Point mutations in a helical minibinder against an actinomycete amidase

The starting design was a helical minibinder of 63 residues, rich in arginine and glutamate. Modelled together with its target, an amidase from Actinomycetes, it did not settle into any position that could be trusted. All structures and binding outcomes described here were predicted from models of the two proteins, and none was measured.

The target sequence, which may represent one domain of the enzyme, was: MTELFCNGGAMRGGSLHHNVSAHPFVGTVRTTPSYRFFSVRDEFPALVLDHKAGAAIEGELYDIPLDDIRTAFLPDEPPELELTVVALDDGRSVLGVGLRPGVLEAQPEELIDITYTGSWRRYRGLPTP

The starting binder sequence was: DEFERAYRRLNGEDGEEVVRRFARLYRNLGEEEKDEFLELLEEVAEWQRDRRRIEEARRRRRR

Co-folded model of the target and the binder:
């Protein structure tokens, strides 16, 4: 079991929530104020670590087996994202996904900076659980 | 260190901080969990590299 930070479609109300919904919901959490946040083609969000231009980004934390991350969660993640460690504002470091290095520079036309929203739920209007 | 500088120019310096965060997460695990975590990371890294390779090949075919 480990903690997984979800900031996009796997959150409650999102289209990928079924990949985590069988596991304990720990709570709504926020990152440290060190993450830029992007919409990729308005299909999914992406975190980018940036201590100067970042903000605190809202997400959901789940207690999930490591094997389920590999077999259920990650296969549905798009190729622009990769497994990373996310720093939470409570001092914890947890698994999550972020933008693969180089994608921002290679595909800028596909990305919209949505850091000001602080939340994929707010940006996309996902149902409040 | 010329390689490290070239890597950072393309990917930024976030790579080192991410690696340190993985290491911190790892150190806080129990001994049995540490072994499981390392095995999972190796499998996930190999799997993610394969996905990127396949997607890049498909994008080249579409061009």
């Amino acid at each position: 079991m480990t903690e997984l930070f979800c900031n996009g479609g796997a959150m409650r109300g999102g289209s990928l929530h079924h990949n985590v919904s069988a596991h304990p919901f720990v709570g709504t959490v926020r990152t440290t104020p060190s993450y830029r946040f992007f919409s990729v083609r308005d299909e999914f969000p992406a975190l980018v670590l940036d201590h100067k231009a970042g903000a605190a980004i809202e997400g959901e934390l789940y207690d999930i087996p490591l094997d389920d991350i590999r077999t259920a969660f990650l296969p549905d993640e798009p190729p622009e994202l990769e497994l990373t460690v996310v720093a939470l504002d409570d001092g914890r470091s947890v698994l999550g996904v972020g933008l693969r290095p180089g994608v921002l520079e290679a595909q800028p036309e596909e990305l919209i900076d949505i850091t000001y929203t602080g939340s994929w739920r707010r940006y996309r209007g996902l149902p409040t659980p | 260190d010329e390689f490290e500088r070239a890597y950072r120019r393309l990917n930024g310096e976030d790579g080192e901080e991410v690696v340190r965060r993985f290491a911190r997460l790892y150190r806080n695990l129990g001994e049995e969990e540490k072994d499981e975590f390392l095995e999972l990371l190796e499998e996930v890294a190999e799997w993610q590299r394969d996905r990127r390779r396949i997607e890049e090949a498909r994008r080249r075919r579409r061009r």

Each trial introduced one mutation into the template, meaning the best design up to that point, and was judged against it. A mutation was carried forward only if it improved on the template.

The first trial, E56D, shortened an acidic side chain in the binder's third helix. With the binder's placement unsettled, E56 had no identifiable partner. The predicted binding call for E56D was no change. The variant was no easier to place, and the starting design remained the template.

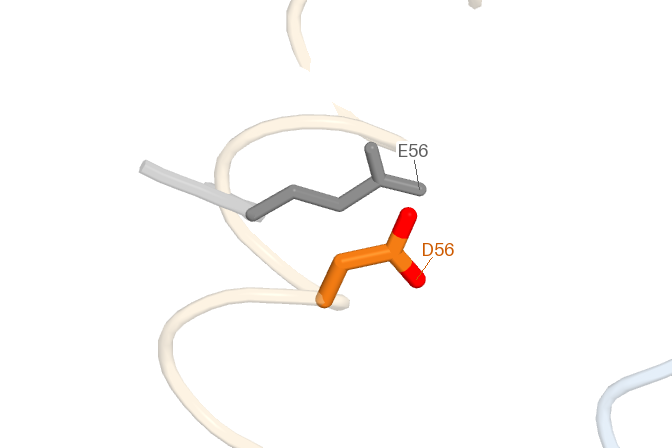
E56D with no target residue near enough to draw, in the close-up colours of gray for the old side chain, orange for the new and blue for the target. Here and below, any dashes link polar atoms that lie close in one sampled model; only those that persist from model to model count as bonds in the text.

L41Q replaced a leucine of the third helix, likewise without known contacts, with a polar amide. With glutamine swapped in, the design was predicted to be a weaker binder. Its position remained uncertain, so no contact explained the loss, although a leucine in such a helix may help hold the binder's own core together.

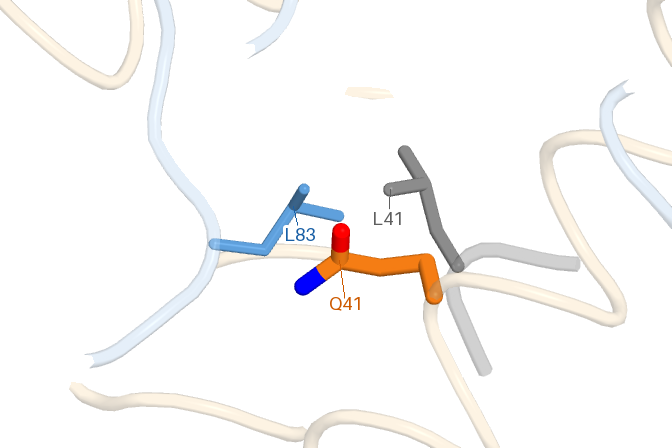
L41Q beside target residue L83.

R51N exchanged a long, charged side chain in the same helix for a short, neutral one. No partner could be assigned to the arginine. For predicted binding, the mutation was inconsequential. The complex stayed poorly defined, so the trial said little about what this position might do in a docked binder.

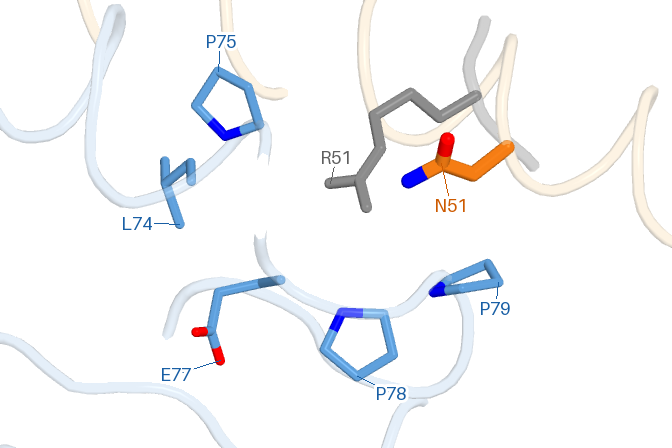
R51N with target residues L74, P75, E77, P78 and P79.

F37N removed an aromatic ring from the third helix, where its contacts were also undetermined. The model suggested that the mutation hindered recognition of the target. No reliable placement emerged, but the loss of a large hydrophobic group could have affected either the fold or a potential binding face.

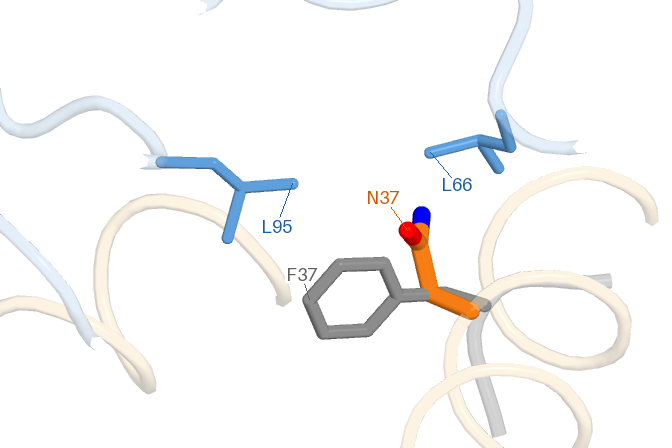
F37N with target residues L66 and L95.

R24Y put an aromatic ring in the second helix, in place of an arginine with no established partner. The binder was predicted to bind about as well as before, and it still lacked a dependable position on the target.

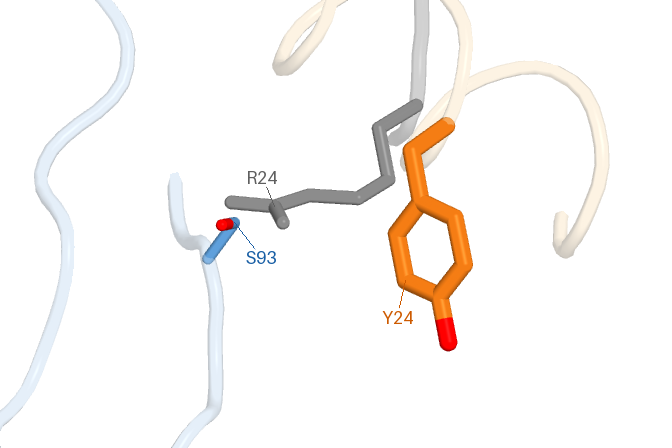
R24Y near target residue S93.

R52K traded one basic residue for another in the third helix, again with no starting contacts to go on. Predicted affinity, with the template as reference, was maintained. This variant could be placed, with K52 lying against the target's R100, but that pairing of positive charges came with no advantage and the mutation was not kept.

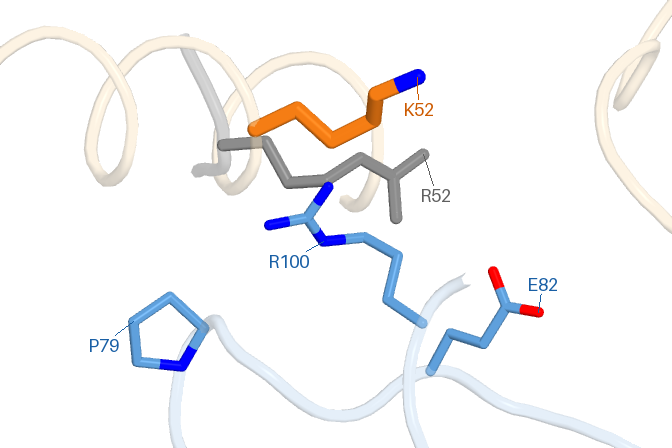
R52K with target residues P79, E82 and R100.

L40F enlarged a hydrophobic side chain in the third helix, where the leucine had no assignable contacts. The predicted binding call was a large gain. F40 nestled among the target's L66, I69 and R70, from a helix, and L83 and L95, from strands. The broad, rigid ring probably filled this mostly greasy patch more completely than leucine could, anchoring the binder in a defined orientation. The L40F design became the template.

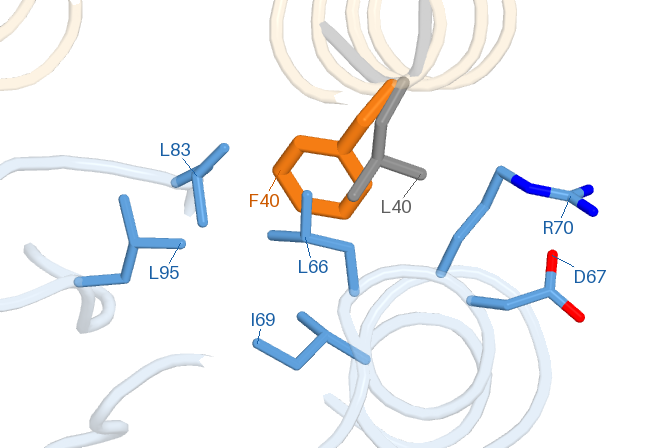
L40F with target residues L66, D67, I69, R70, L83 and L95.

E17N altered a glutamate in the second helix that rested against the target's L49 and hydrogen-bonded to its H51. With asparagine swapped in, the design was expected to be a weaker binder. N17 kept both interactions, and the binder's L10 reached the target's L83. However, the binder's R21 lost its contact with the target's L49 and its hydrogen bonds to Y35 and the V85 backbone. Glutamate's charge or length may have helped organize this edge of the interface.

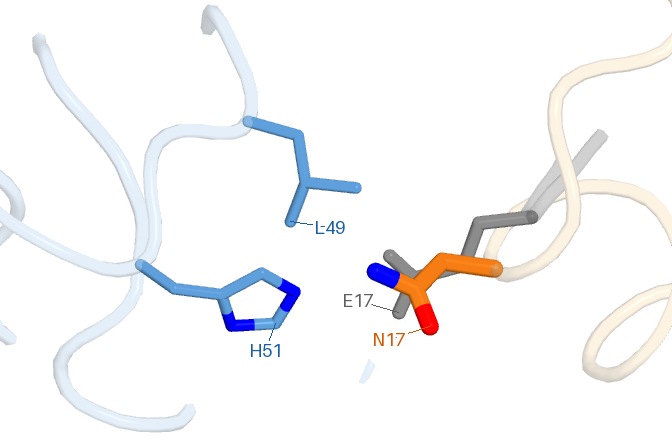
E17N with target residues L49 and H51.

E17S placed a still smaller residue at the same position, where the template's glutamate met L49 and H51 of the target. For modelled binding, it was harmful. Serine only grazed L49 and made no bond to H51, and the binder's R21 again let go of the target's Y35 and L49. Both replacements were shorter and uncharged, so they could not distinguish the value of reach from that of charge. E17 was retained.

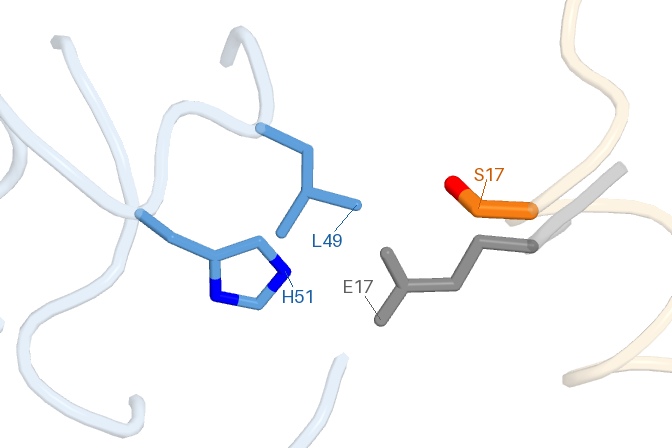
E17S with target residues L49 and H51.

L25Q changed a leucine in the second helix that lay against the target's V85 and S93. The model suggested that it impaired recognition. Q25 hydrogen-bonded to the backbone of S93, and the binder shifted. Its Y7, N11 and V18 found contacts around the target's T84 and V85, while its E17 left L49 and H51 and its R21 left Y35. The new bond apparently did not make up for the lost hydrophobic fit against V85.

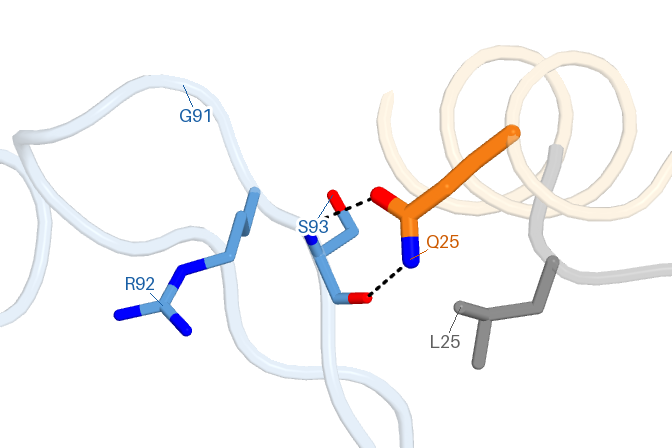
L25Q with target residues G91, R92 and S93, the old binder laid onto the new pose.

E55Y replaced a glutamate in the third helix that touched the target's P79 and sat close to its negatively charged E80. The binder was predicted to bind better. Y55 lay against P79, E80 and Q107 and hydrogen-bonded to E80 and Q107. Elsewhere, the binder's E13 reached the target's P101, and its E56 formed a salt bridge with the target's R100. Tyrosine probably helped both by removing a repulsion and by offering these loops a ring with a polar tip. The template now carried L40F+E55Y.

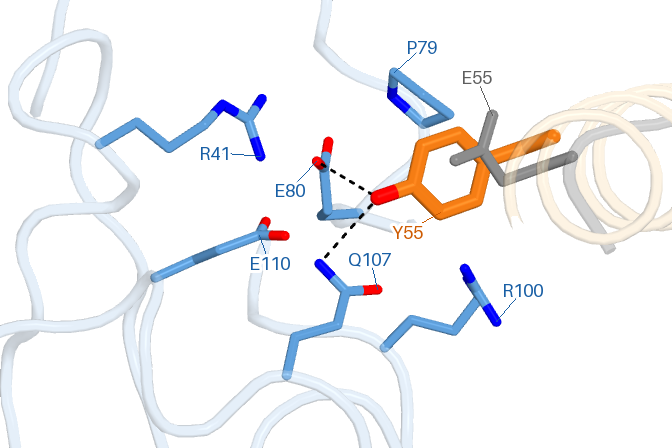
E55Y with target residues R41, P79, E80, R100, Q107 and E110.

V18T substituted a hydroxyl for a methyl group in the second helix, where valine only brushed the target's T84. Predicted affinity increased relative to the template. T18 touched T84 just as lightly, so the contacts did not explain the gain, though a more polar group might suit the rim of an interface. The template became L40F+E55Y+V18T.

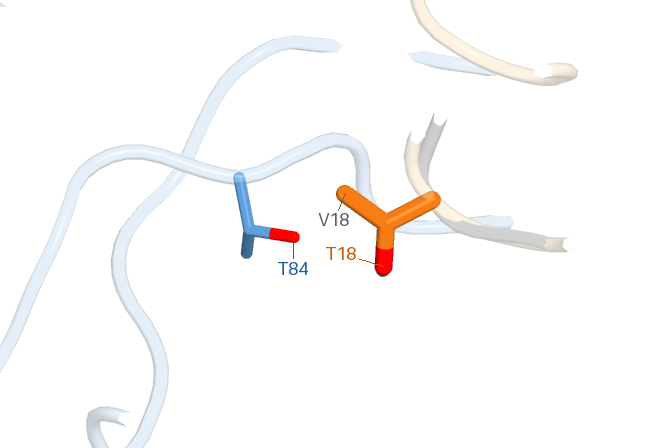
V18T beside target residue T84.

E13V changed a binder loop residue that leaned on the target's P101. The computed binding call was no change. Valine kept that contact, suggesting that it needed no charge. Around the target's E82, the binder's D14 moved away and its R52 formed a salt bridge, but these seemingly favorable adjustments brought no net benefit.

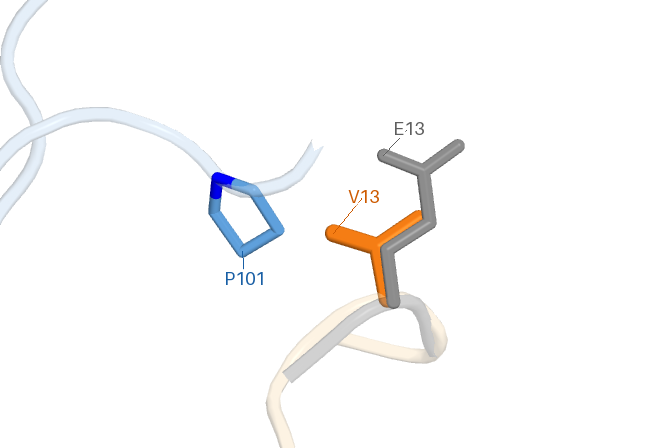
E13V beside target residue P101.

L25Q was next tried in the updated template, where the leucine still lay against the target's V85 and S93. With glutamine swapped in, the design was predicted to be a much weaker binder. Q25 touched S93 and bonded to its backbone but again abandoned V85. The binder's E17 lost the target's L49 and its R21 lost Y35, while its R51 gained a bond to the target's P75 backbone and its R52 a salt bridge to E82. A loss in both backgrounds strengthened the inference that position 25 needed a hydrophobic side chain.

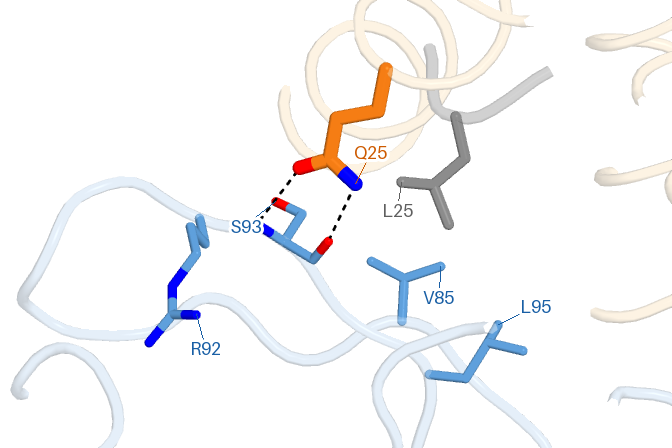
L25Q with target residues V85, R92, S93 and L95.

R21M altered an arginine in the second helix that contacted the target's L49 and V85 and hydrogen-bonded to Y35 and the V85 backbone. For predicted binding, the mutation made no real difference. M21 kept only the nonpolar contact with V85. Meanwhile the binder's L25 reached the target's L95, its R51 bonded to the L81 backbone, and its R52 paired with E82. Either these changes compensated or the arginine's bonds contributed little, which cautioned against blaming earlier losses on R21 alone.

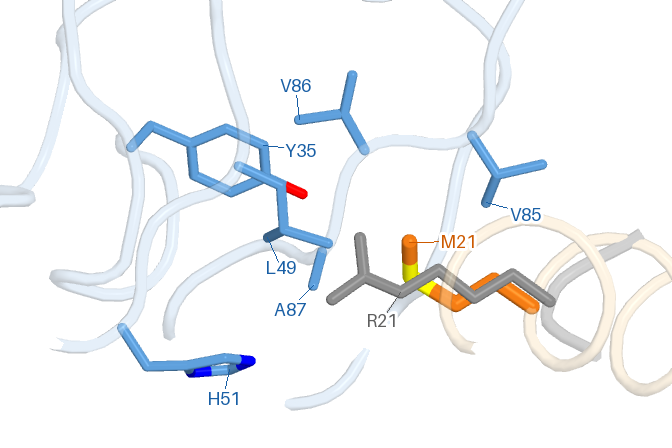
R21M with target residues Y35, L49, H51, V85, V86 and A87.

Q48M replaced a glutamine in the third helix that lay against the target's E82 and hydrogen-bonded to the backbone of L83. The model suggested that it severely hindered recognition. Methionine still touched E82 but lost the bond, and the binder's E13, R21 and L25 also gave up contacts, although L25 gained one with the target's L95. A side chain of similar size without the amide probably left a backbone group of the target's strand unsatisfied within the interface.

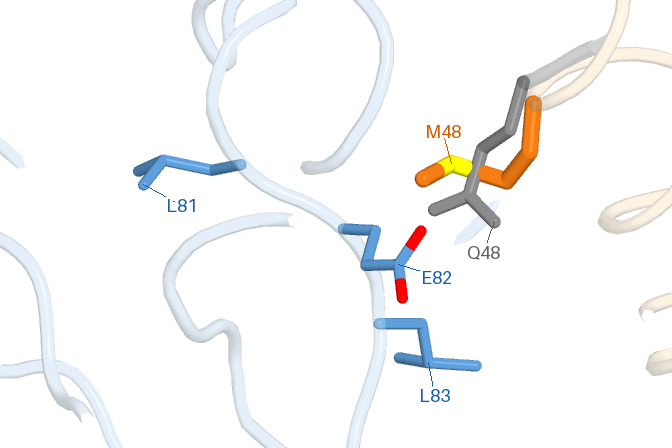
Q48M with target residues L81, E82 and L83.

E56N removed the charge from a third-helix glutamate that formed a salt bridge with the target's R100. The binder was expected to bind about as well as before. N56 made only glancing contact with R100, so the bridge seemed dispensable, as those exposed to water often are.

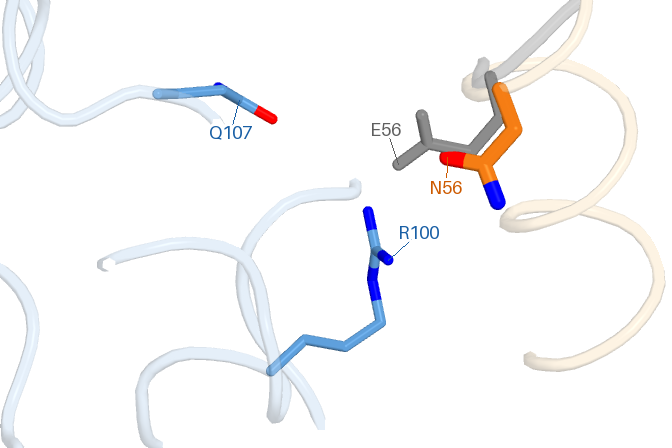
E56N with target residues R100 and Q107.

R59K changed an arginine near the end of the third helix that rested on the target's Q107. Predicted affinity was maintained relative to the template. Lysine preserved that contact and added a salt bridge to the target's E110, which was probably too peripheral to matter. The mutation was not kept.

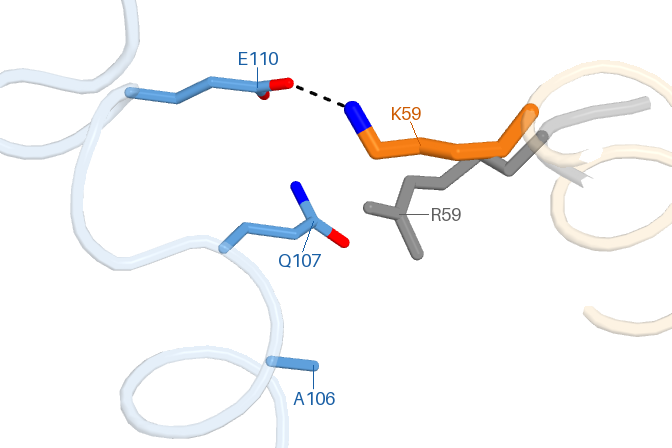
R59K with target residues A106, Q107 and E110.

E43Y replaced a glutamate in the third helix that lay along the target's R70 and formed a salt bridge with it. The predicted binding call was a loss. Tyrosine still touched R70 but could not pair with its charge, and the binder's neighbouring V44 lost contact with it. The glutamate may have held R70 in place beside the hydrophobic patch occupied by the binder's F40.

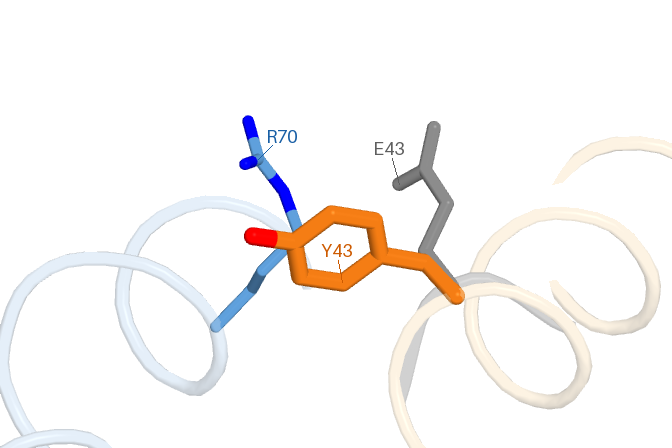
E43Y beside target residue R70.

The best design overall was therefore L40F+E55Y+V18T, which had a confidently modelled interface and was predicted to bind far better than the starting design. Its sequence was: DEFERAYRRLNGEDGEETVRRFARLYRNLGEEEKDEFLEFLEEVAEWQRDRRRIYEARRRRRR

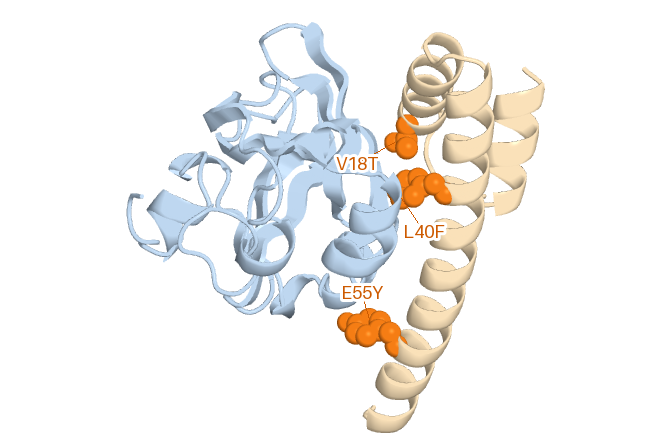
The final complex, with the target in pale blue, the binder in pale orange and the side chains that differ from the start as orange spheres.

Taken together, the predictions favored a hydrophobic anchor flanked by well-placed polar groups. Phenylalanine at binder position 40 supplied that anchor among the target's L66, I69, R70, L83 and L95. The binder's F37 shared this patch, and its V44 and W47, neither of them varied, extended the contact to the target's L74 and P75. The models also preferred leucine at position 25 against the target's V85, glutamine at 48 to bond with the L83 backbone, and glutamates at 17 and 43 facing H51 and R70. Tyrosine suited position 55, beside the target's P79, E80 and Q107, and threonine was favored at 18 for reasons that remained unclear.

The predictions argued against polar amides at binder positions 25, 37 and 41, short neutral residues at 17, loss of the amide at 48 or the charge at 43, and an acid facing the target's E80. Positions 13, 21, 56 and 59 tolerated the substitutions tried, and extra salt bridges at the margins offered no predicted advantage.